Engineer: The site on this PemK/MazF family toxin, from an alphaproteobacterial type II toxin-antitoxin system, sets prolines and aromatic rings beside an acidic stretch of helix. How does a nanobody cover the greasy part while accommodating the charges?

The target is: MVAAQDQFPDAGDLYWLDFGEASGHEQSGRRPALVVSPRSYNSSSSFVVVCPVTRQSKPWPYKVPLVASSEISGFVLVDQVRSVDRRLRLRRFGGRASDDSLSEVRSVLASILGIPVAP

The starting nanobody is: QVQLVESGGGLVQAGGSLRLSCAASGSTISSYNIGWYRQAPGKQRDFLAVITSGGRILYADSVKGRFTISRDNAKNTAYLQMNSLKVEDTAVYYCAAWRYGGDKNVYWGQGTQVTVSS

In silico complex, binder last:
Amino acid sequence: MVAAQDQFPDAGDLYWLDFGEASGHEQSGRRPALVVSPRSYNSSSSFVVVCPVTRQSKPWPYKVPLVASSEISGFVLVDQVRSVDRRLRLRRFGGRASDDSLSEVRSVLASILGIPVAP
Amino acid sequence: QVQLVESGGGLVQAGGSLRLSCAASGSTISSYNIGWYRQAPGKQRDFLAVITSGGRILYADSVKGRFTISRDNAKNTAYLQMNSLKVEDTAVYYCAAWRYGGDKNVYWGQGTQVTVSS
């Protein structure tokens, strides 16, 4: 019987994350995030790479609007990308972002990281 | 170094329509994300809609299906078509512009008043 590994997160998935106790400017508790690492990485790692999602609408150059088939709405905070422990932090699947939203997030990530993108 | 001026606000009956314009000067808007926001007295500024430089669009749930954001890069102007207006849509409406990976500035217009009467 195949284990639950065929349900690993994939790029474009939205999850509610458990951030635990806050430190400094971080909020504690459950917050939504967009998975940006592909399933091939996520299934072979203890980690997953995510960008938090906020409902705060104040524009910021590294916020990307989230279009999703999901109860999660708002903006992806691309400059707050982080690696988190998959089993410790990911709690509940929250739907999927549109392909367009994910592509825009990845383009902004490449820009932040100085990775050239082809025309 | 983009300057934004909103126009098209006014008094309208509930159920009516208005089209807001956000005219830009100082730079072309083609590389900017353009967003529409509103603020009612005593409330925080709320997100309504955004159209990214790549053409992707997001609407707040409260306006989805009623409002349409668009841009005309040749006219250096963005628009918000507002249909089926409700009294709770009464607010000052602002447009904003920003770009990814550029300067960290967010440029705002002065706003235009929309008042929806019952």

Analyst: Numbering is sequential along each chain, with no antibody scheme. The binder's framework and CDR3 meet the target loop from S57 to P61, CDR2 covers target P65 and F75, and both CDRs reach the helix carrying target E104. All structures and binding effects here are computed estimates, untested by experiment.

Engineer: What does T52→I do to the binder's affinity for the target?

Analyst: Lowers it, by prediction. Binder T52, in CDR2, rests against target P65, and the mutant has no reliable docked position. Isoleucine keeps the branching but adds bulk and removes the hydroxyl, and either change might matter.

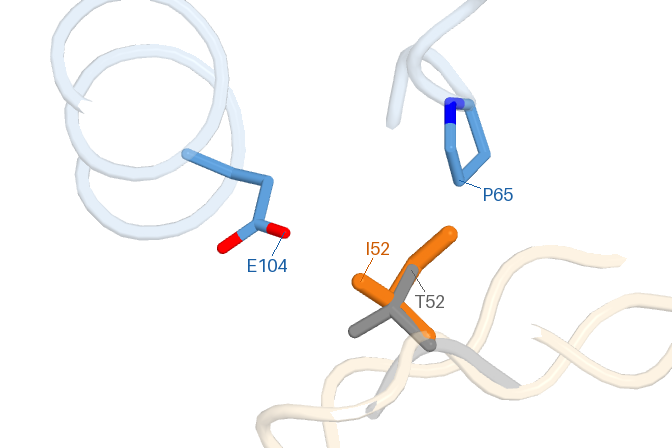
T52→I laid onto the earlier pose near target P65 and E104, with the old side chain gray, the new one orange and target residues blue. Dashes in these pictures mark polar contacts in a single prediction; the discussion ignores those that don't recur across predictions.

Engineer: A basic question: what does Y100→K + G101→V do to affinity?

Analyst: The prediction is that it falls. In CDR3, Y100 contacts target P61, V64, E104 and V108 and hydrogen-bonds to the K63 backbone, while G101 grazes target Y62 and S111. The mutant's placement is uncertain. Losing the ring or stiffening the loop could be responsible.

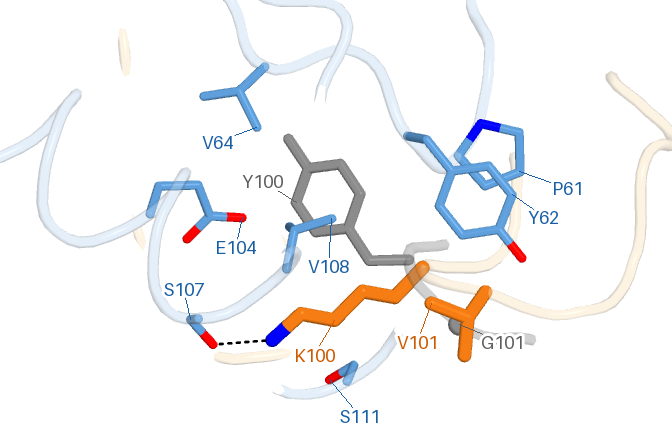
Y100→K + G101→V with target P61, Y62, V64, E104 and V108.

Engineer: Would you keep the W98→F mutant or drop it?

Analyst: Drop it; modelled binding suffers. This CDR3 tryptophan lies against target P59 and P61 and hydrogen-bonds to the W60 backbone. Phenylalanine yields no dependable complex, perhaps because its smaller ring covers less proline and has no NH to donate.

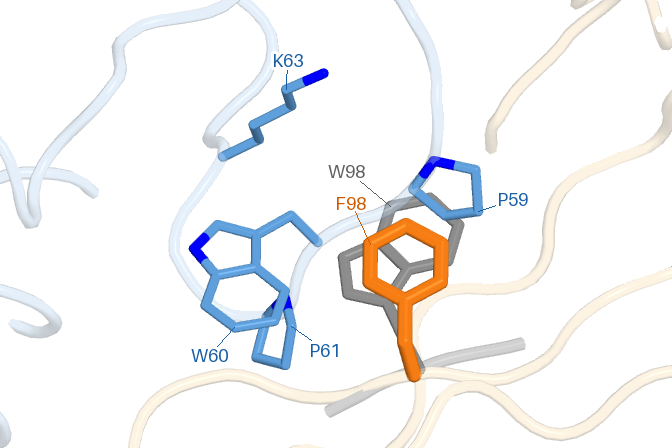
W98→F with target P59, W60, P61 and K63.

Engineer: Could L58→M + G101→R cost the binder some of its grip?

Analyst: Yes, the predicted grip loosens. L58 in CDR2 sits on target P65 and F75, a natural setting for leucine. The mutant puts a more flexible chain there and a large cation in place of the CDR3 glycine. It docks unconvincingly, and neither mutation can be singled out.

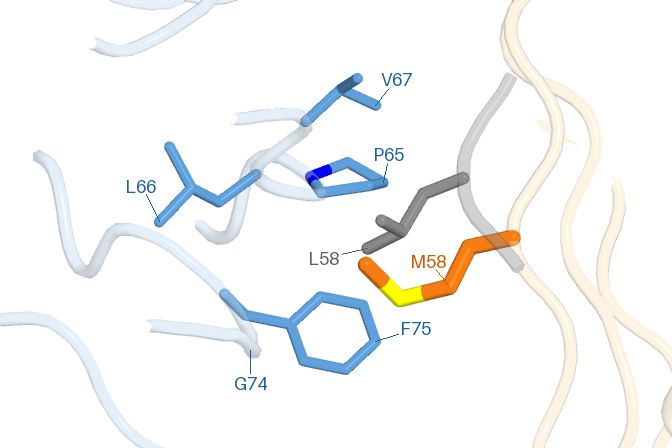
L58→M with target P65, V67 and F75.

Engineer: What does V50→Y do to affinity?

Analyst: Computed affinity goes down. V50, in CDR2, touches target P65, and with tyrosine no clear binding mode emerges. A large, rigid ring may be too much for that space.

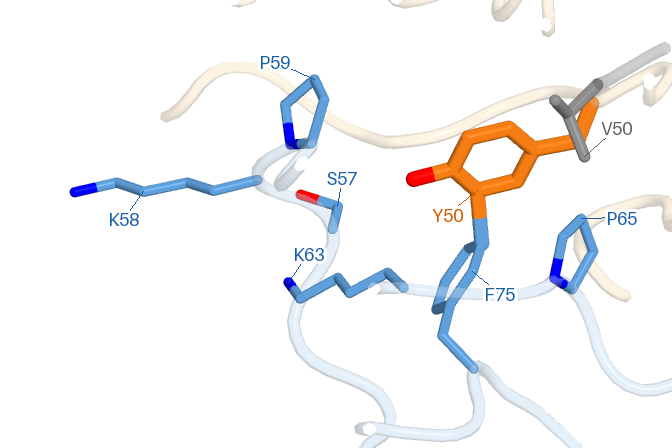
V50→Y with target S57, P59, K63, P65 and F75.

Engineer: And how does affinity respond to I57→M?

Analyst: It is predicted to decline. Binder I57 in CDR2 only brushes target V67, yet the mutant cannot be placed with confidence. So faint a contact doesn't explain the loss.

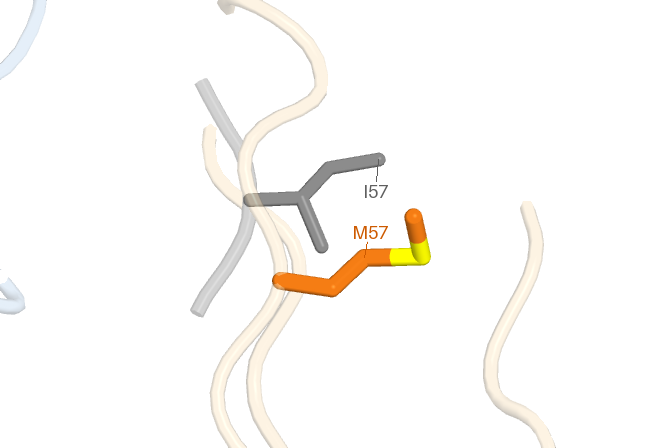
I57→M, with no target residue close enough to draw.

Engineer: Keep or drop V106→L?

Analyst: Keep it; predicted binding improves, making this the current lead. Leucine in this CDR3 position contacts target P59 just as valine does, but the whole binder shifts. Binder R45 gains a backbone hydrogen bond to target S57, F47 moves from S57 onto P65, and L58 reaches target D100. Binder Y37 loses its bond to S57, and V50 loses its packing on P65. The benefit may come from this resettling.

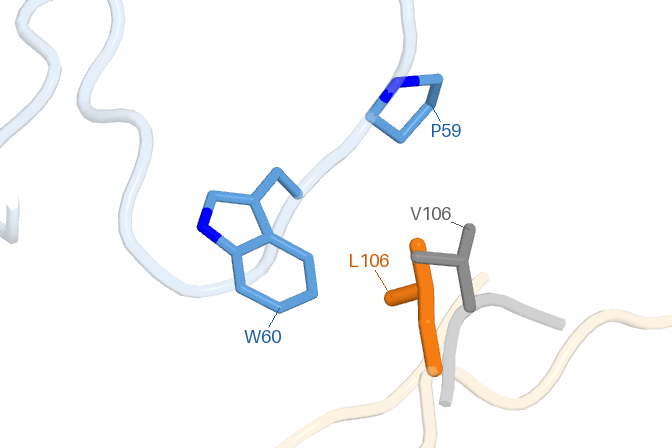
V106→L with target P59 and W60.

Engineer: Could R99→E weaken the current lead's grip?

Analyst: Yes, it loosens in the model. R99 in CDR3 has no lasting target contact, and glutamate merely skims target Y62. Next door, however, binder Y100 loses the packing and backbone hydrogen bond it now has with target P61. Reversing the charge may disturb how the loop presents that tyrosine.

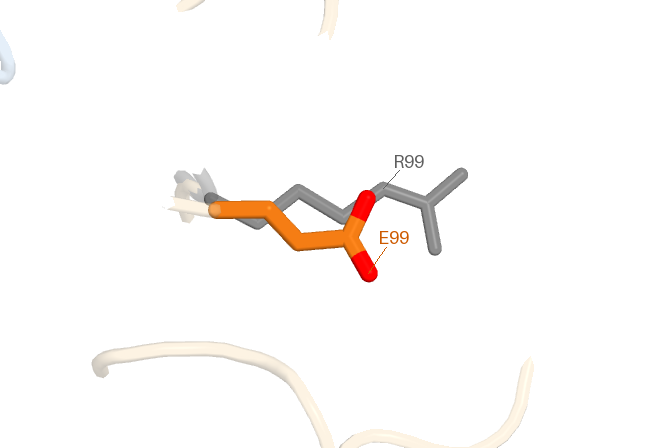
R99→E, with no target residue near enough to show.

Engineer: What does V50→P + L58→A + Y59→N do to affinity?

Analyst: Lowers it sharply, the prediction says. In the current lead, L58 contacts target P65, D100 and E104, while binder V50 and Y59 only graze target P65 and V67, respectively. No credible complex remains. Alanine removes packing surface and proline could distort the binder's strand, but their shares are unknown.

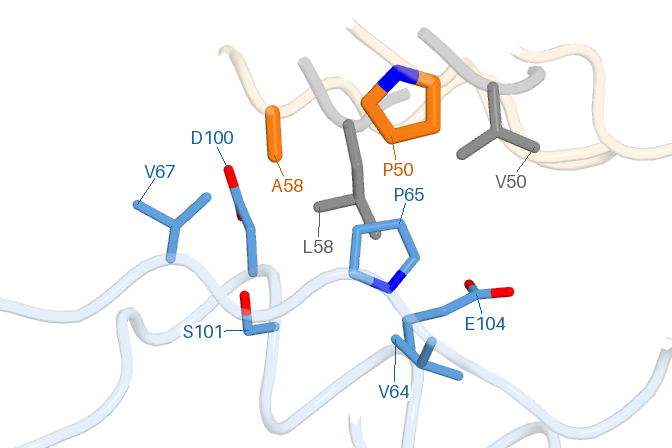
L58→A and V50→P with target V64, P65, V67, D100 and E104.

Engineer: A simple one: what does G54→S do to affinity?

Analyst: Reduces it, as computed. Neither glycine nor serine holds a steady target contact from this CDR2 position, so contacts offer no explanation. The turn may prefer glycine's backbone freedom when serine gains nothing in exchange.

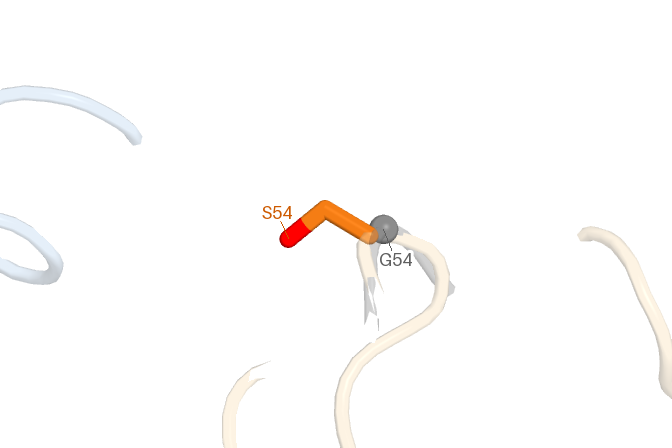
G54→S, with no target residue within drawing range.

Engineer: Would you keep R56→N + L58→A + Y100→V?

Analyst: Drop it; expected binding suffers badly. Binder R56 in CDR2 contacts target S103 and forms a salt bridge with E104. L58 covers target P65, and Y100 spans target P61, Y62, V108 and S111. All three side chains shrink, and the docking becomes unreliable, plausibly because so much contact surface goes at once.

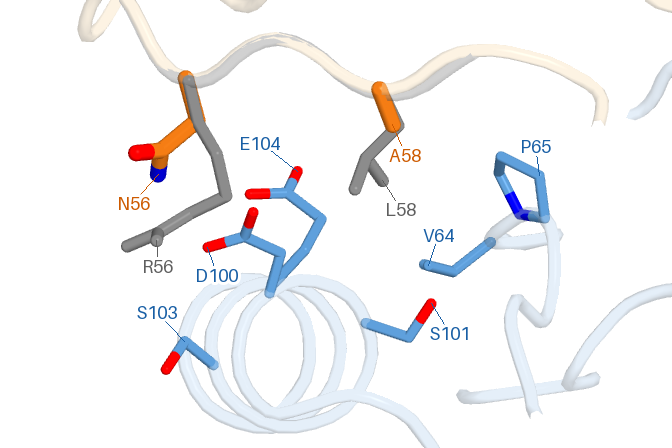
R56→N and L58→A laid onto the earlier pose, with target P65, D100, S103 and E104.

Engineer: Could G54→S + R56→I + K104→P cost some grip?

Analyst: No, the modelled grip tightens, and this becomes the current lead. The salt bridge goes, but I56 lies against target P65, D100 and E104, and S54 now hydrogen-bonds to E104. In CDR3, binder K104 has no stable contact in the outgoing lead, and proline just grazes target P61.

The binder shifts again. V50 and T52 settle on target P65 and F47 returns from P65 to S57, while the R45 bond to S57 and the L58 contact with D100 disappear. Since G54→S alone is unfavorable, serine's value seems to depend on its surroundings, and no single mutation earns the credit.

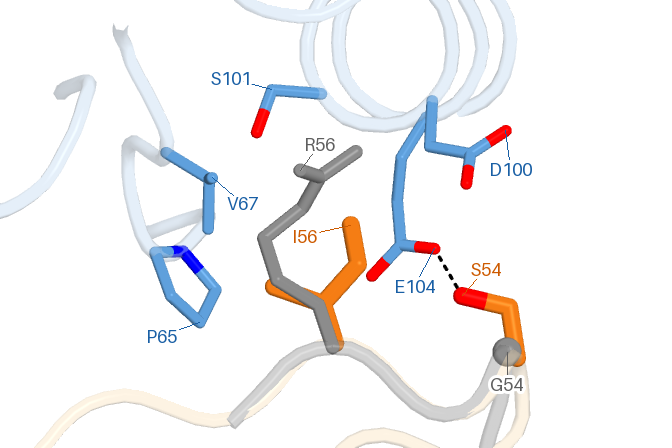
R56→I and G54→S, with the old binder laid onto the new pose, near target P65, D100 and E104.

Engineer: What does L58→T + Y100→M do to affinity?

Analyst: Predicted affinity drops steeply. Binder L58 now covers target P65 and F75, and Y100 contacts target V64 and V108 and hydrogen-bonds to E104. The mutant finds no trustworthy pose. Threonine is shorter and more polar than leucine, and methionine lacks both ring and hydroxyl, so both patches may suffer.

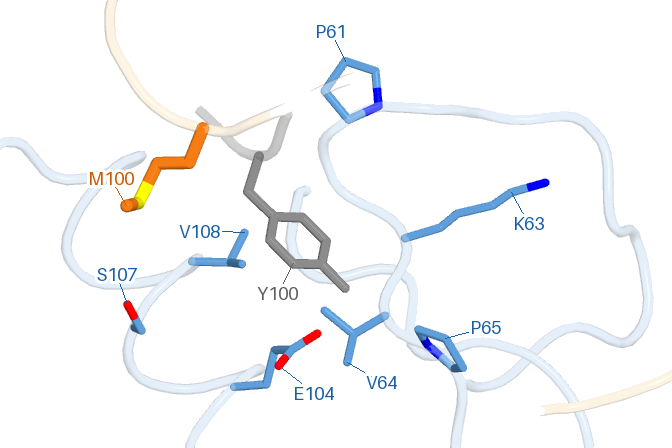
Y100→M laid onto the earlier pose, with target V64, E104 and V108.

Engineer: How does affinity fare with S54→T + G101→Y + L106→K?

Analyst: Far worse, by prediction. In the current lead, S54 bonds to target E104, the G101 backbone bonds to target Y62, and L106 rests on target P59. The mutant's position is unresolved. Branching in the turn, a ring replacing glycine and a charge beside proline are all possible causes.

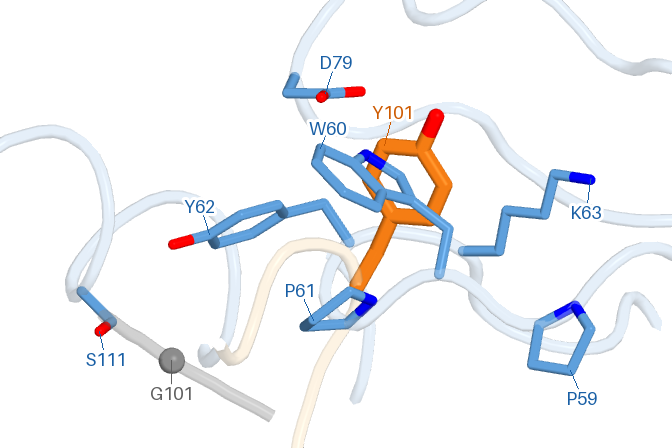
G101→Y laid onto the earlier pose, with target W60, P61, Y62 and S111.

Engineer: Keep or drop L106→V?

Analyst: Keep it; computed binding improves, so it is the current lead. Both side chains touch target P59, and the contacts don't account for the gain. This reverses a mutation that helped earlier, which suggests that the preferred size here depends on the rest of the binder.

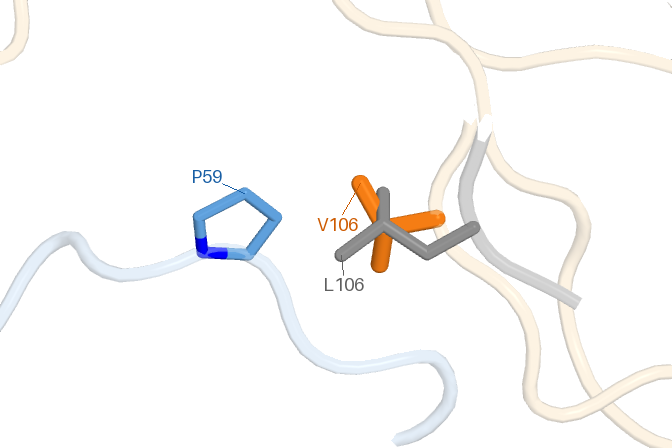
L106→V with target P59.

Engineer: Could V50→L + V106→A loosen the grip?

Analyst: No, it is predicted to tighten, and both mutations are carried forward. L50 keeps valine's contact with target P65 and extends to F75, while A106 still touches P59. Binder G101 gains a backbone-to-backbone hydrogen bond with target P61, and binder P104 comes to rest on W60. Leucine may fill spare room while alanine lets CDR3 settle, but their effects aren't separated.

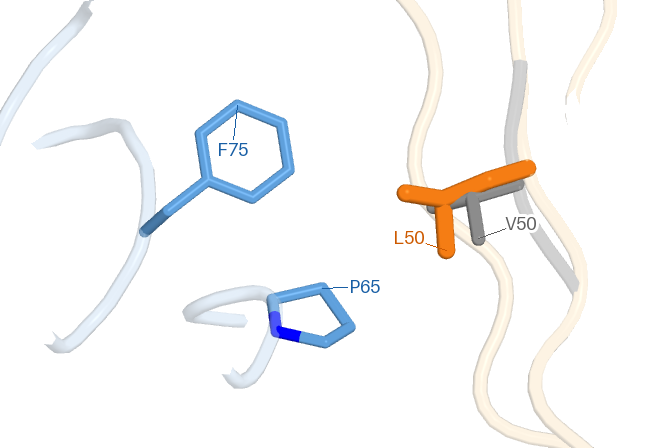
V50→L with target P65 and F75.

Engineer: Which design is best overall?

Analyst: That one, which differs from the start by V50→L + G54→S + R56→I + K104→P + V106→A. Its predicted binding is far better, and its interface is modelled with confidence.

Its sequence is: QVQLVESGGGLVQAGGSLRLSCAASGSTISSYNIGWYRQAPGKQRDFLALITSSGIILYADSVKGRFTISRDNAKNTAYLQMNSLKVEDTAVYYCAAWRYGGDPNAYWGQGTQVTVSS

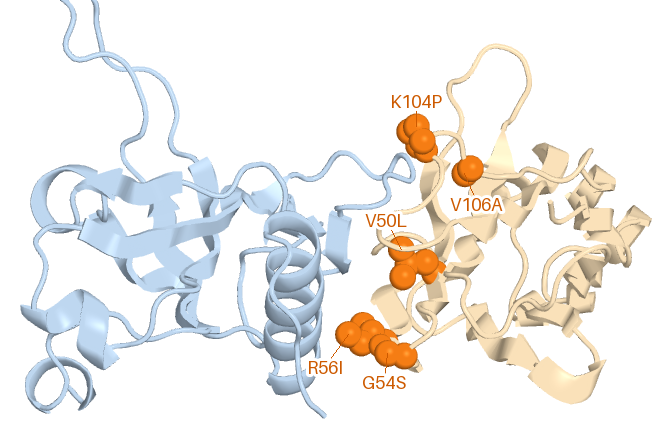
The whole final complex, with the target pale blue, the binder pale orange and side chains that differ from the start as orange spheres.

Engineer: So what does this target want from a binder?

Analyst: The predictions favor nonpolar cover over its prolines and aromatic rings. Binder Y37, W98, W108 and a small or medium aliphatic residue at 106 surround target P59, with binder P104 against W60. Leucines at 50 and 58 cover target P65 and F75, with F47 also on F75. At the helix, the favored design offers target E104 hydroxyls from T52, S54 and Y100, with I56 alongside and no salt bridge from that position. Binder Y100 also covers target V64 and V108, and G101 bonds to the loop backbone.

The predictions argue against tyrosine at binder position 50, isoleucine at 52, methionine at 57, phenylalanine at 98 and glutamate at 99. Replacing L58, Y100 or G101 also looks risky, though that evidence comes only from combined mutations. Choices at 54 and 106 are best judged together with the rest of the design.